# Mutational analysis of a nanobody against a Txe/YoeB family toxin

The target was a *Porphyromonas* toxin of the Txe/YoeB family, the toxic partner of a toxin–antitoxin addiction module. The modelled site spanned its N-terminal strand and neighbouring helices, where hydrophobic side chains lay beside acidic ones.

Target sequence: MFQILFSQRAESDYDFITKNWSQASVRKVIKLLTEIEQDPRVGTGKPEQLKHYKDKEIWSRRIDKKNRLIYSIDNDEVLVILISMIGHYADK

Starting nanobody: QVQLQESGGGLVQAGGSLRLSCTTSGFNVRRNVPSWFRQAPGEEREFVGAIGWLFGLTDYADSVKGRFTISRDNAKNTFYLQMNSLKTEDTAVYYCAAGKFSLLRPRSRSLYEYWGQGTQVTVSS

Predicted starting complex, target first:
Amino acid sequence: MFQILFSQRAESDYDFITKNWSQASVRKVIKLLTEIEQDPRVGTGKPEQLKHYKDKEIWSRRIDKKNRLIYSIDNDEVLVILISMIGHYADK
Amino acid sequence: QVQLQESGGGLVQAGGSLRLSCTTSGFNVRRNVPSWFRQAPGEEREFVGAIGWLFGLTDYADSVKGRFTISRDNAKNTFYLQMNSLKTEDTAVYYCAAGKFSLLRPRSRSLYEYWGQGTQVTVSS
């Protein structure tokens, strides 16, 4: 079971989502987070490892057409760091 | 190291209110979930409530829902337990605690690594 930590960006994204998105979409985000806590590599949202990062294991899960949950896995510390939830990673 | 210290306990009449404070040091707001537990004489320490650093996510024991509210002031490194409509059954030593975030088992004592020394709350009829 992995410990979940939020980056500042992920915290801001989550706050925006809870205030501005539908309840169904918020429940989907919470479901994805719950699955990541259990096993960060398996679950819904088409979990996909992003290959272009040398020093980090980074994954993506689909929230909807426009938005992805992006997170890193630290196996040594048994941690998941949530990076962002709004938009696509590296769009900025 | 994370350190926690409660204050604000005391004697209060049933139906009254009391606010407990938990002052923190070394607290990482991104890694530590603030919570309150309590222990009545002869009983095990029980979960009272936690405030998630995920905004709007709170969890309260059924026995205190609607009467107790946890809040946080990150600028003061302090979180609070506001207790309203107190009952004699609320008499206990109250502990603040800091633990790991969990959606699967948010009430598990094993997630809470850091504890205060406790403050006595006594509710008289």
């Amino acid at each position: 079971m992995f410990q979940i930590l939020f980056s500042q960006r992920a915290e801001s994204d989550y706050d925006f989502i809870t205030k501005n998105w539908s309840q169904a979409s918020v429940r989907k985000v919470i479901k994805l987070l719950t699955e990541i806590e259990q096993d960060p590599r398996v679950g819904t949202g088409k979990p996909e490892q992003l290959k272009h990062y040398k020093d980090k294991e980074i994954w993506s899960r689909r929230i909807d057409k426009k938005n992805r949950l992006i997170y890193s896995i630290d196996n040594d510390e048994v941690l998941v760091i949530l990076i962002s939830m709004i938009g696509h990673y590296a769009d900025k | 190291q994370v350190q926690l210290q409660e204050s604000g306990g005391g004697l209060v009449q049933a139906g009254g209110s009391l606010r407990l404070s938990c002052t923190t040091s070394g607290f990482n707001v991104r890694r530590n979930v603030p919570s309150w537990f309590r222990q009545a004489p002869g009983e095990e320490r029980e979960f009272v409530g936690a405030i998630g650093w995920l905004f709007g996510l709170t969890d309260y024991a059924d026995s205190v829902k609607g009467r107790f509210t946890i809040s946080r002031d990150n600028a003061k490194n302090t979180f609070y337990l506001q207790m309203n409509s107190l009952k004699t059954e609320d008499t206990a030593v109250y502990y603040c605690a800091a633990g790991k975030f969990s959606l699967l088992r948010p009430r598990s004592r094993s997630l809470y690594e850091y504890w205060g020394q406790g403050t006595q709350v006594t509710v008289s009829s």

All structures and effects were computed rather than measured, each outcome resting on a structure prediction model's assessment of the interface. Residues are numbered sequentially along each chain, without an antibody numbering scheme.

## 1. R31Q/G52F/F55L

This variant was predicted to bind far more tightly than the starting design. In CDR2, F55 had only grazed target D15, whereas L55 packed against target F6, Y14 and I30 and made a backbone hydrogen bond to Y14. Binder L57 and F101 gained target I30 and F6, respectively. Q31 kept little of the arginine's contact with target L5, and position 52 made no steady contact before or after. Leucine's fit on the hydrophobic patch plausibly helped, although it was not tested alone. All three mutations were carried forward.

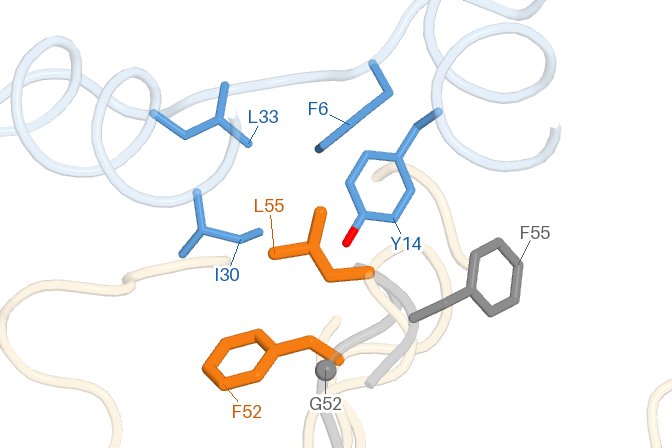
F55L and G52F near target F6, Y14 and I30, with old side chains gray, new ones orange and target residues blue. Here and below, any dashes link polar atoms that lie close in one sampled model; the description keeps to bonds found in a majority of the models.

## 2. F101E/S102Y/R105K

Computed binding went down sharply from the best design so far, and the nanobody could not be placed reliably. In CDR3, F101 had covered target I4 and F6, S102 had hydrogen-bonded to target E37, and R105 had touched target M1. A carboxylate on the hydrophobic strand, or a bulky ring replacing serine, may have been responsible.

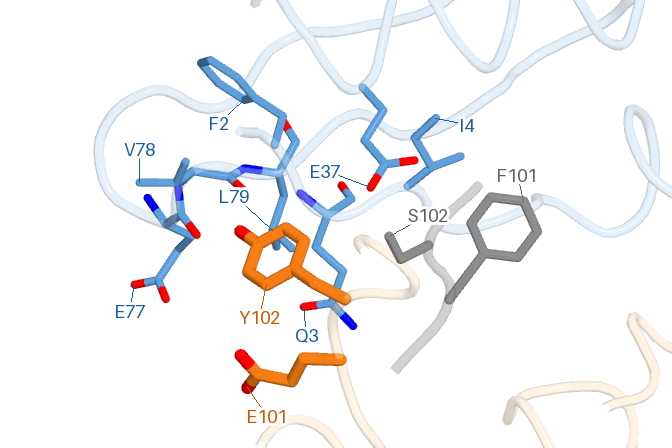
S102Y and F101E near target Q3, I4 and E37.

## 3. Q31R/L55F/L103P

Two reversions and a proline gave much weaker predicted binding. In a shifted pose, R31 gained hydrogen bonds to target Q3 and a salt bridge with target E77, but F55 left the hydrophobic patch for target Q8 and E11. P103 still touched target L33 and T34 but lost the backbone hydrogen bond to target E37, consistent with proline's lack of an amide hydrogen.

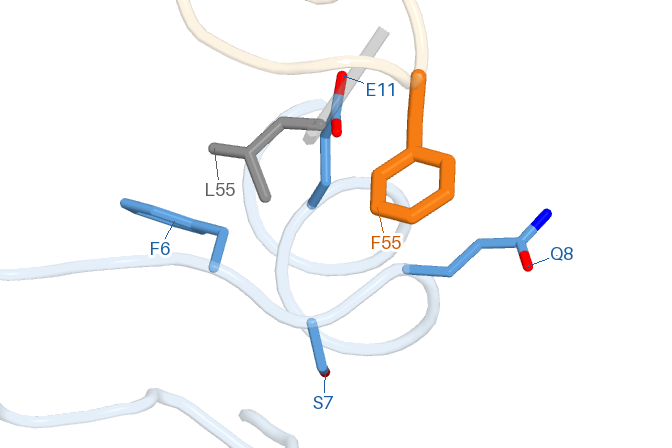
L55F near target F6, Q8 and E11.

## 4. L103W/L104H

Replacing both CDR3 leucines sent computed binding far down. Together they had covered target M1, L33, T34, E37 and Q38, each bonding to E37 through its backbone. No dependable pose emerged, perhaps because rigid rings could not fit while the backbone stayed near that carboxylate.

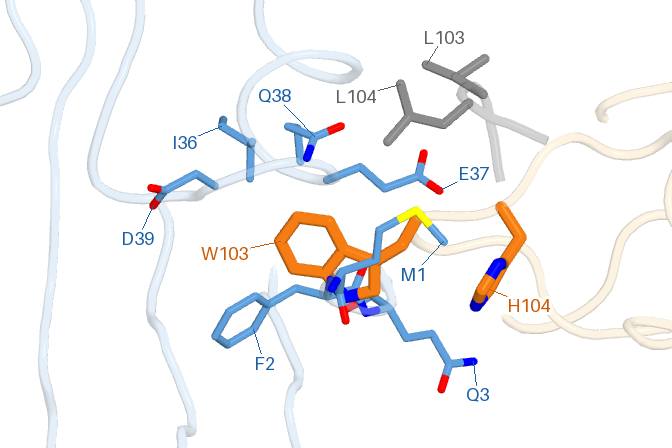
L103W/L104H near target M1, E37 and Q38.

## 5. L55F/L104S

The variant was predicted to bind much more weakly. F55 lost target F6, although it spread across target Y14, I17, T18, V26, V29 and I30, and binder F101 also lost F6. S104 hydrogen-bonded to target E37 but gave up the leucine's packing against target M1 and T34. The new contacts apparently did not make up for those lost.

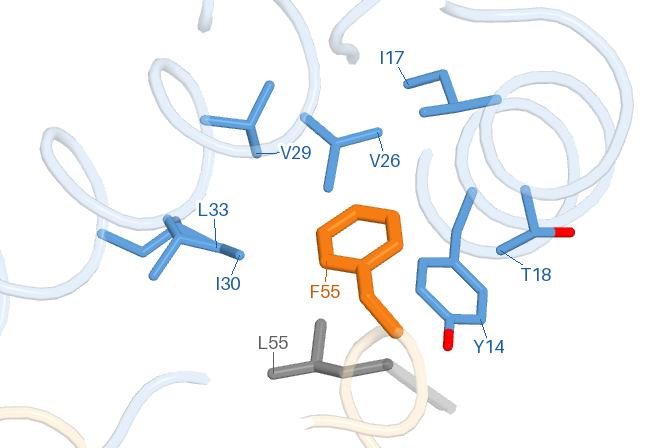
L55F among target Y14, I17, T18, V26 and I30.

## 6. L54I/L55I/S102N

Computed binding fell steeply, leaving no trustworthy pose. Binder L54 had rested on target F6 and E11, beside L55 on the hydrophobic patch. Isoleucine branches closer to the backbone and may have distorted CDR2, while asparagine may have been too long to reproduce the serine's bond to target E37.

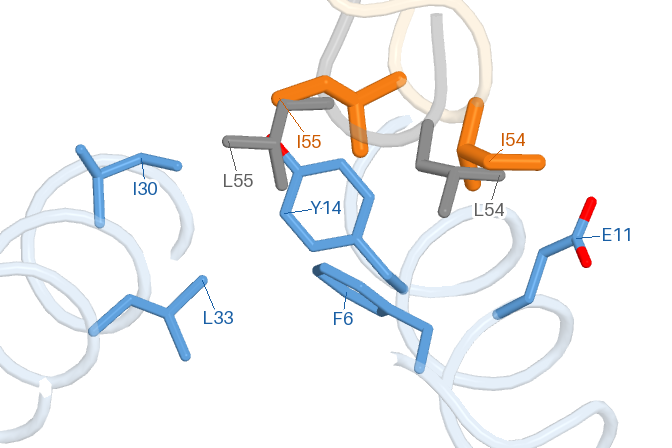
L54I and L55I near target F6, E11 and Y14.

## 7. L55V/L57W/R105F

Predicted binding was far weaker, and the complex was poorly defined. Binder L55 and L57 had shared target I30, while R105 had met target M1. All the replacements were hydrophobic, which suggested that shape also mattered: valine shortened one side chain as tryptophan enlarged its neighbour.

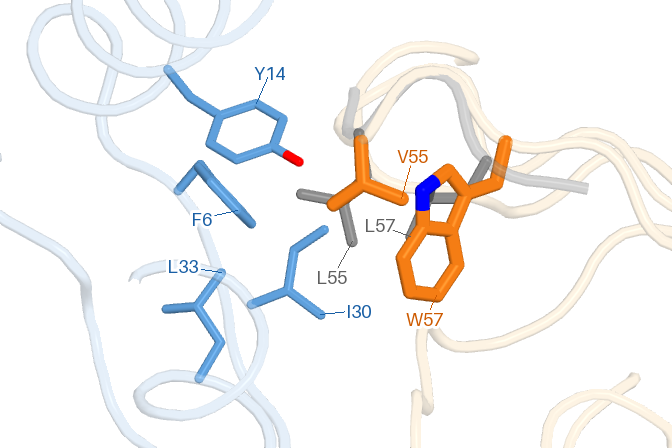
L55V and L57W near target F6, Y14 and I30.

## 8. R30K/L55Y/L103Y

These mutations greatly lowered computed binding and left the pose uncertain. R30 in CDR1 had contacted target F6 and Q8 and formed a salt bridge with target E11. Lysine preserved the charge, so the larger, more polar tyrosines at two packed leucine positions seemed the likelier cause.

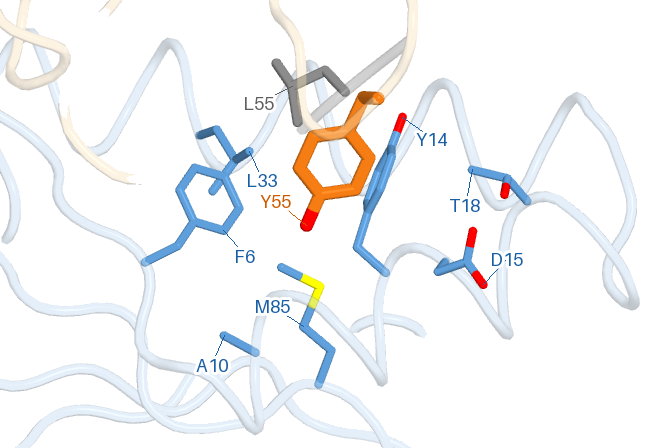
L55Y near target F6, Y14 and L33.

## 9. R30G/L103E

Computed binding dropped heavily, with no reliable placement. Glycine removed the side chain that had paired with target E11. Glutamate put a charge where leucine had met target L33 and T34, and may have been repelled by target E37.

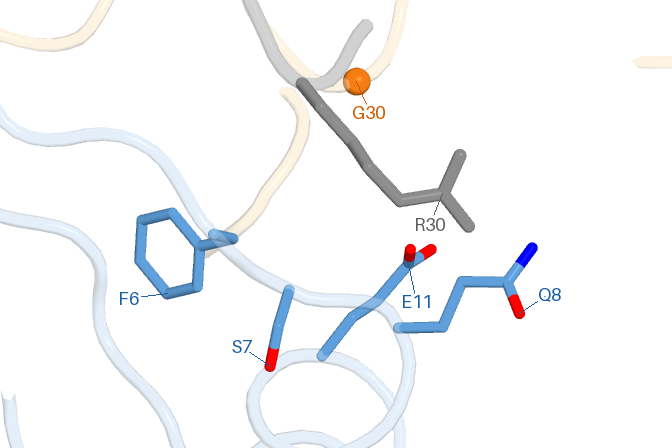
R30G near target F6, Q8 and E11.

## 10. L55Q/L57V/F101I

This combination was predicted to bind far more weakly. Its pose was unresolved, but the original residues had together covered target I4, F6, Y14 and I30. One polar and two smaller side chains probably covered that nonpolar surface less well.

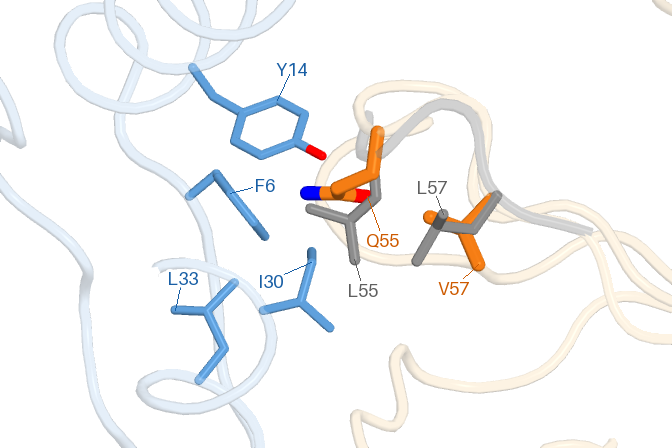
L55Q and L57V near target F6, Y14 and I30.

## 11. L55F/S102N/L103W

A large fall in computed binding followed, and no credible pose was found. Larger rings replaced the leucines that had contacted target Y14 and L33, and the hydroxyl bonded to target E37 was removed. Crowding was possible, but no single mutation could be blamed.

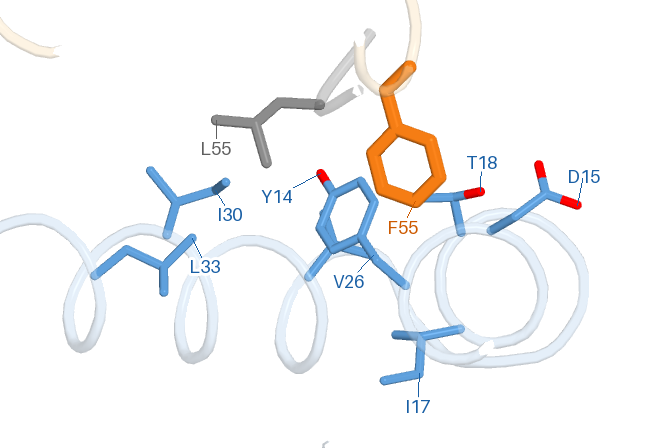
L55F near target Y14, I30 and L33.

## 12. F101Y/S102T

Although conservative, this pair drove computed binding far down and left the pose undetermined. It added only a hydroxyl to the ring on target I4 and F6 and a methyl group beside the bond to target E37. At least one of these positions seemed to have little tolerance for extra atoms.

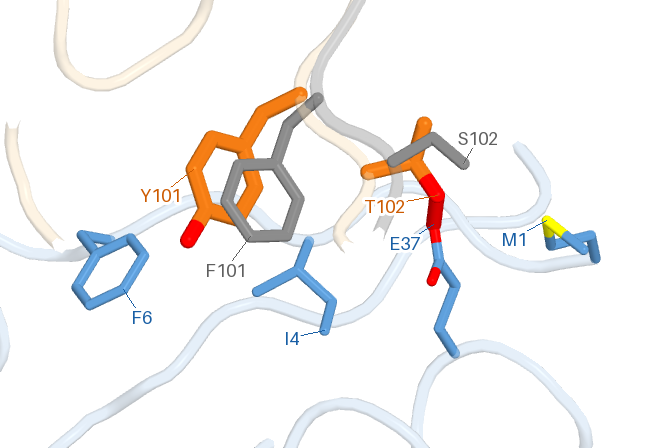
F101Y/S102T near target I4, F6 and E37.

## 13. R30K/Q31I

Computed binding went up relative to variant 1, until then the best design so far. The pose shifted, and K30 traded the arginine's salt bridge with target E11 for one with target D15, adding hydrogen bonds to target Y14 and T18. Whereas Q31 had only brushed target L5, I31 packed against target F6, E11 and Y14.

Binder N28 gained hydrogen bonds to target E11 and D15, and binder F52 reached target I30, while CDR2's L54 and L55 both lost target F6. Closer engagement of CDR1 with this acidic and aromatic surface probably outweighed the losses. Both mutations were retained.

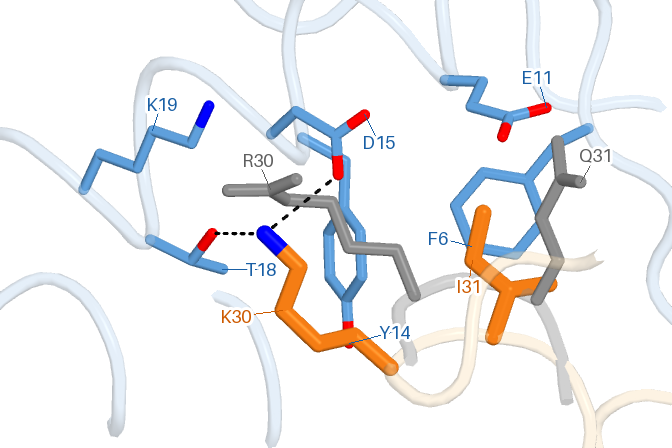
R30K/Q31I near target F6, E11, Y14 and D15.

## 14. I31Q/P34L/R109P

This variant was predicted to bind much more weakly than variant 13 and had no convincing pose. It replaced the isoleucine lying on target F6, E11 and Y14 with a polar residue. Binder P34 and R109 had made no steady target contact, so any effect there presumably came through loop conformation.

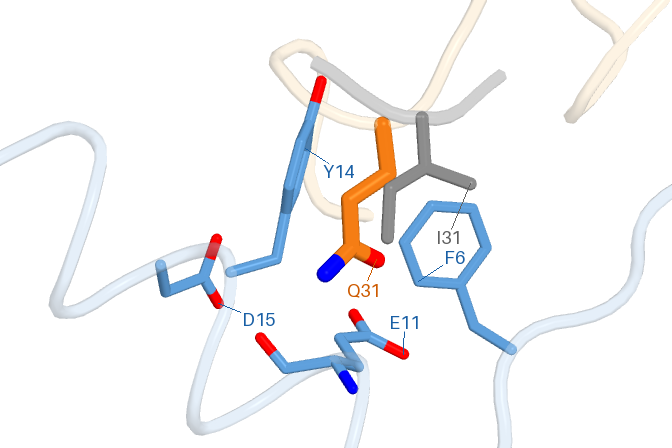
I31Q near target F6, E11 and Y14.

## 15. N28H/S102K/R105Y

Computed binding went down greatly, and the arrangement became uncertain. N28 had hydrogen-bonded to target E11 and D15, S102 had bonded to target E37, and R105 had lain against target M1. Lysine's charge complemented E37, but its length may not have suited a serine's place.

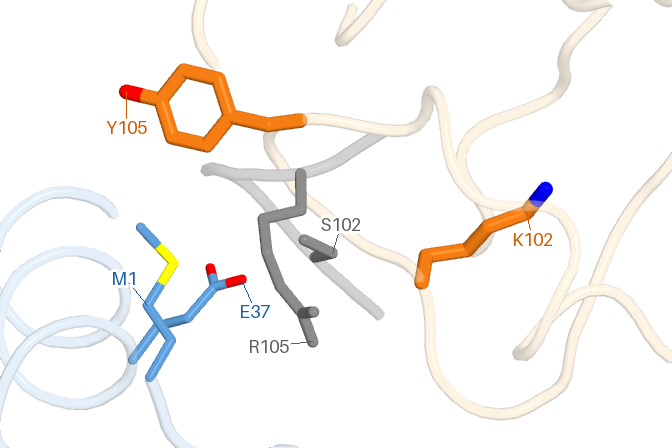
S102K and R105Y near target M1 and E37.

## 16. I31Q/R109P

Predicted binding again fell far below the best design so far, without a dependable pose. P34L was therefore unnecessary for a loss like that of variant 14. The remaining candidates were removal of I31 from target F6 and Y14, and a proline restricting the CDR3 backbone.

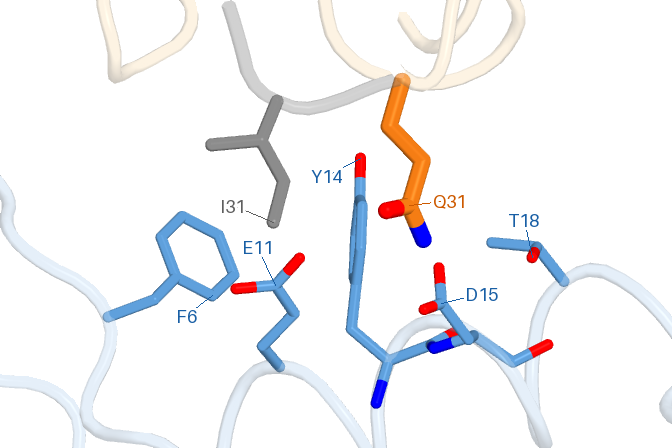
I31Q near target F6, E11, Y14 and T18.

## 17. I31Q/P34L/P106Y

The variant was predicted to bind more tightly than variant 13. In a shifted pose, Q31 stayed against target F6 and hydrogen-bonded to its backbone and to target E11, which an isoleucine side chain cannot do. Binder K30 gave up its salt bridge with target D15 and lay against E11, and binder L54 regained target F6 and E11.

Positions 34 and 106 of the binder made no steady contact before or after, so contacts did not explain their role. The result pointed to R109P as the liability in variants 14 and 16, although P106Y might instead have compensated for I31Q. All three mutations were carried forward.

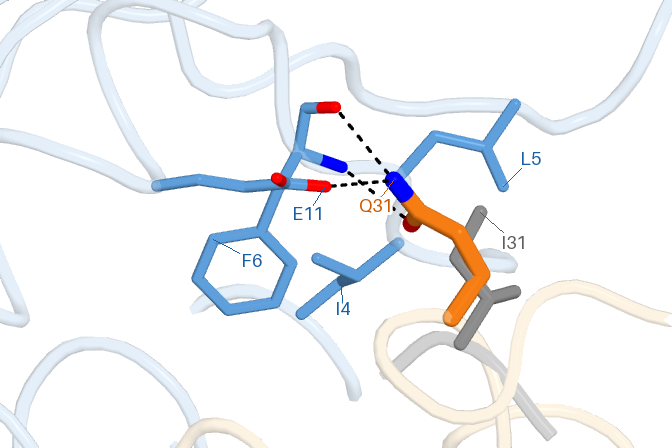
I31Q near target L5, F6 and E11.

## 18. L103G/L104N

Against variant 17, computed binding went down steeply, and no pose could be trusted. The mutations removed the leucine side chains that had covered target M1, L33, T34 and Q38. Glycine may also have loosened the backbone that bonded to target E37.

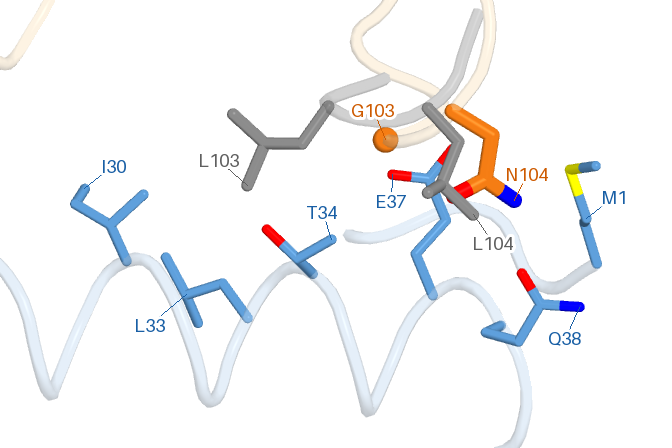
L103G/L104N near target L33, T34, E37 and Q38.

## 19. L54Y/L103P

Much weaker binding was predicted, again without a reliable complex. Tyrosine added bulk where L54 had met target F6 and E11. As in variant 3, proline could not donate the backbone hydrogen bond to target E37, which probably contributed.

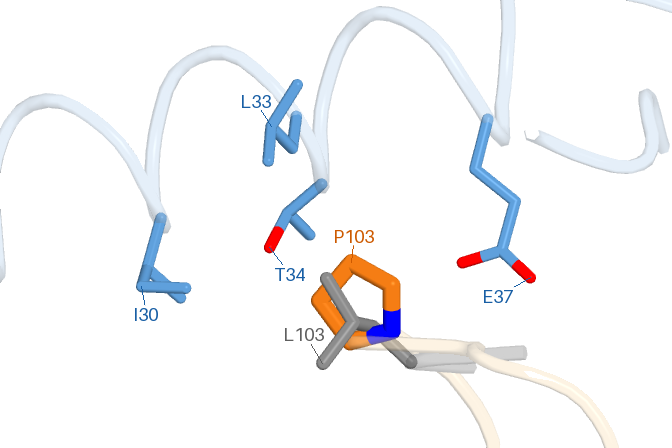
L103P near target L33, T34 and E37.

## Final design and preferences of the site

The best design overall was variant 17, which differed from the start by R30K/R31Q/P34L/G52F/F55L/P106Y. It was predicted to bind far more tightly than the starting nanobody, through a confidently modelled interface.

Final sequence: QVQLQESGGGLVQAGGSLRLSCTTSGFNVKQNVLSWFRQAPGEEREFVGAIFWLLGLTDYADSVKGRFTISRDNAKNTFYLQMNSLKTEDTAVYYCAAGKFSLLRYRSRSLYEYWGQGTQVTVSS

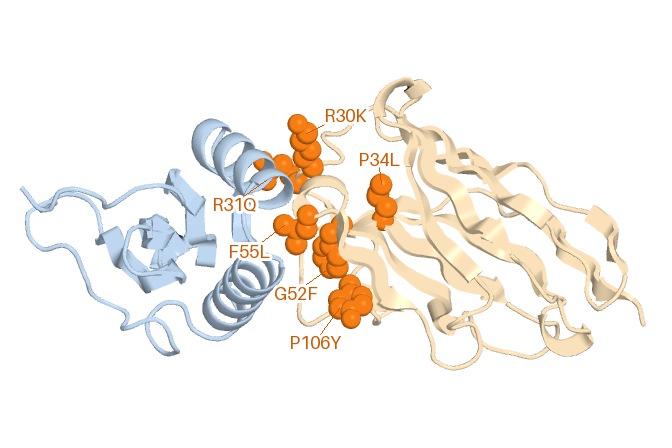
The final complex, with the target pale blue, the binder pale orange and side chains that differ from the start as orange spheres.

The predictions favored keeping the original CDR3 contacts: F101 on target I4 and F6, a small S102 bonded to target E37, and leucines at 103 and 104 that packed around target T34 while their backbones also held E37. Binder K100 and R105 flanked this segment, on target Q3 and M1. In CDR2, the favored residues were leucine at 54, against target F6 and E11, and leucine at 55, against target Y14 and I30. CDR1 was more adaptable: alongside K30, position 31 could meet target F6 and E11 through isoleucine packing or, in the final background, glutamine hydrogen bonds.

The predictions disfavored variants with aromatic or polar replacements for the interface leucines, larger residues at 102, glutamate at 101 or 103, or proline at 103 or 109. Because mutations always came in groups, these preferences remained inferences. Together they favored closely fitting hydrophobic side chains, bordered by hydrogen-bond donors for target E11 and E37.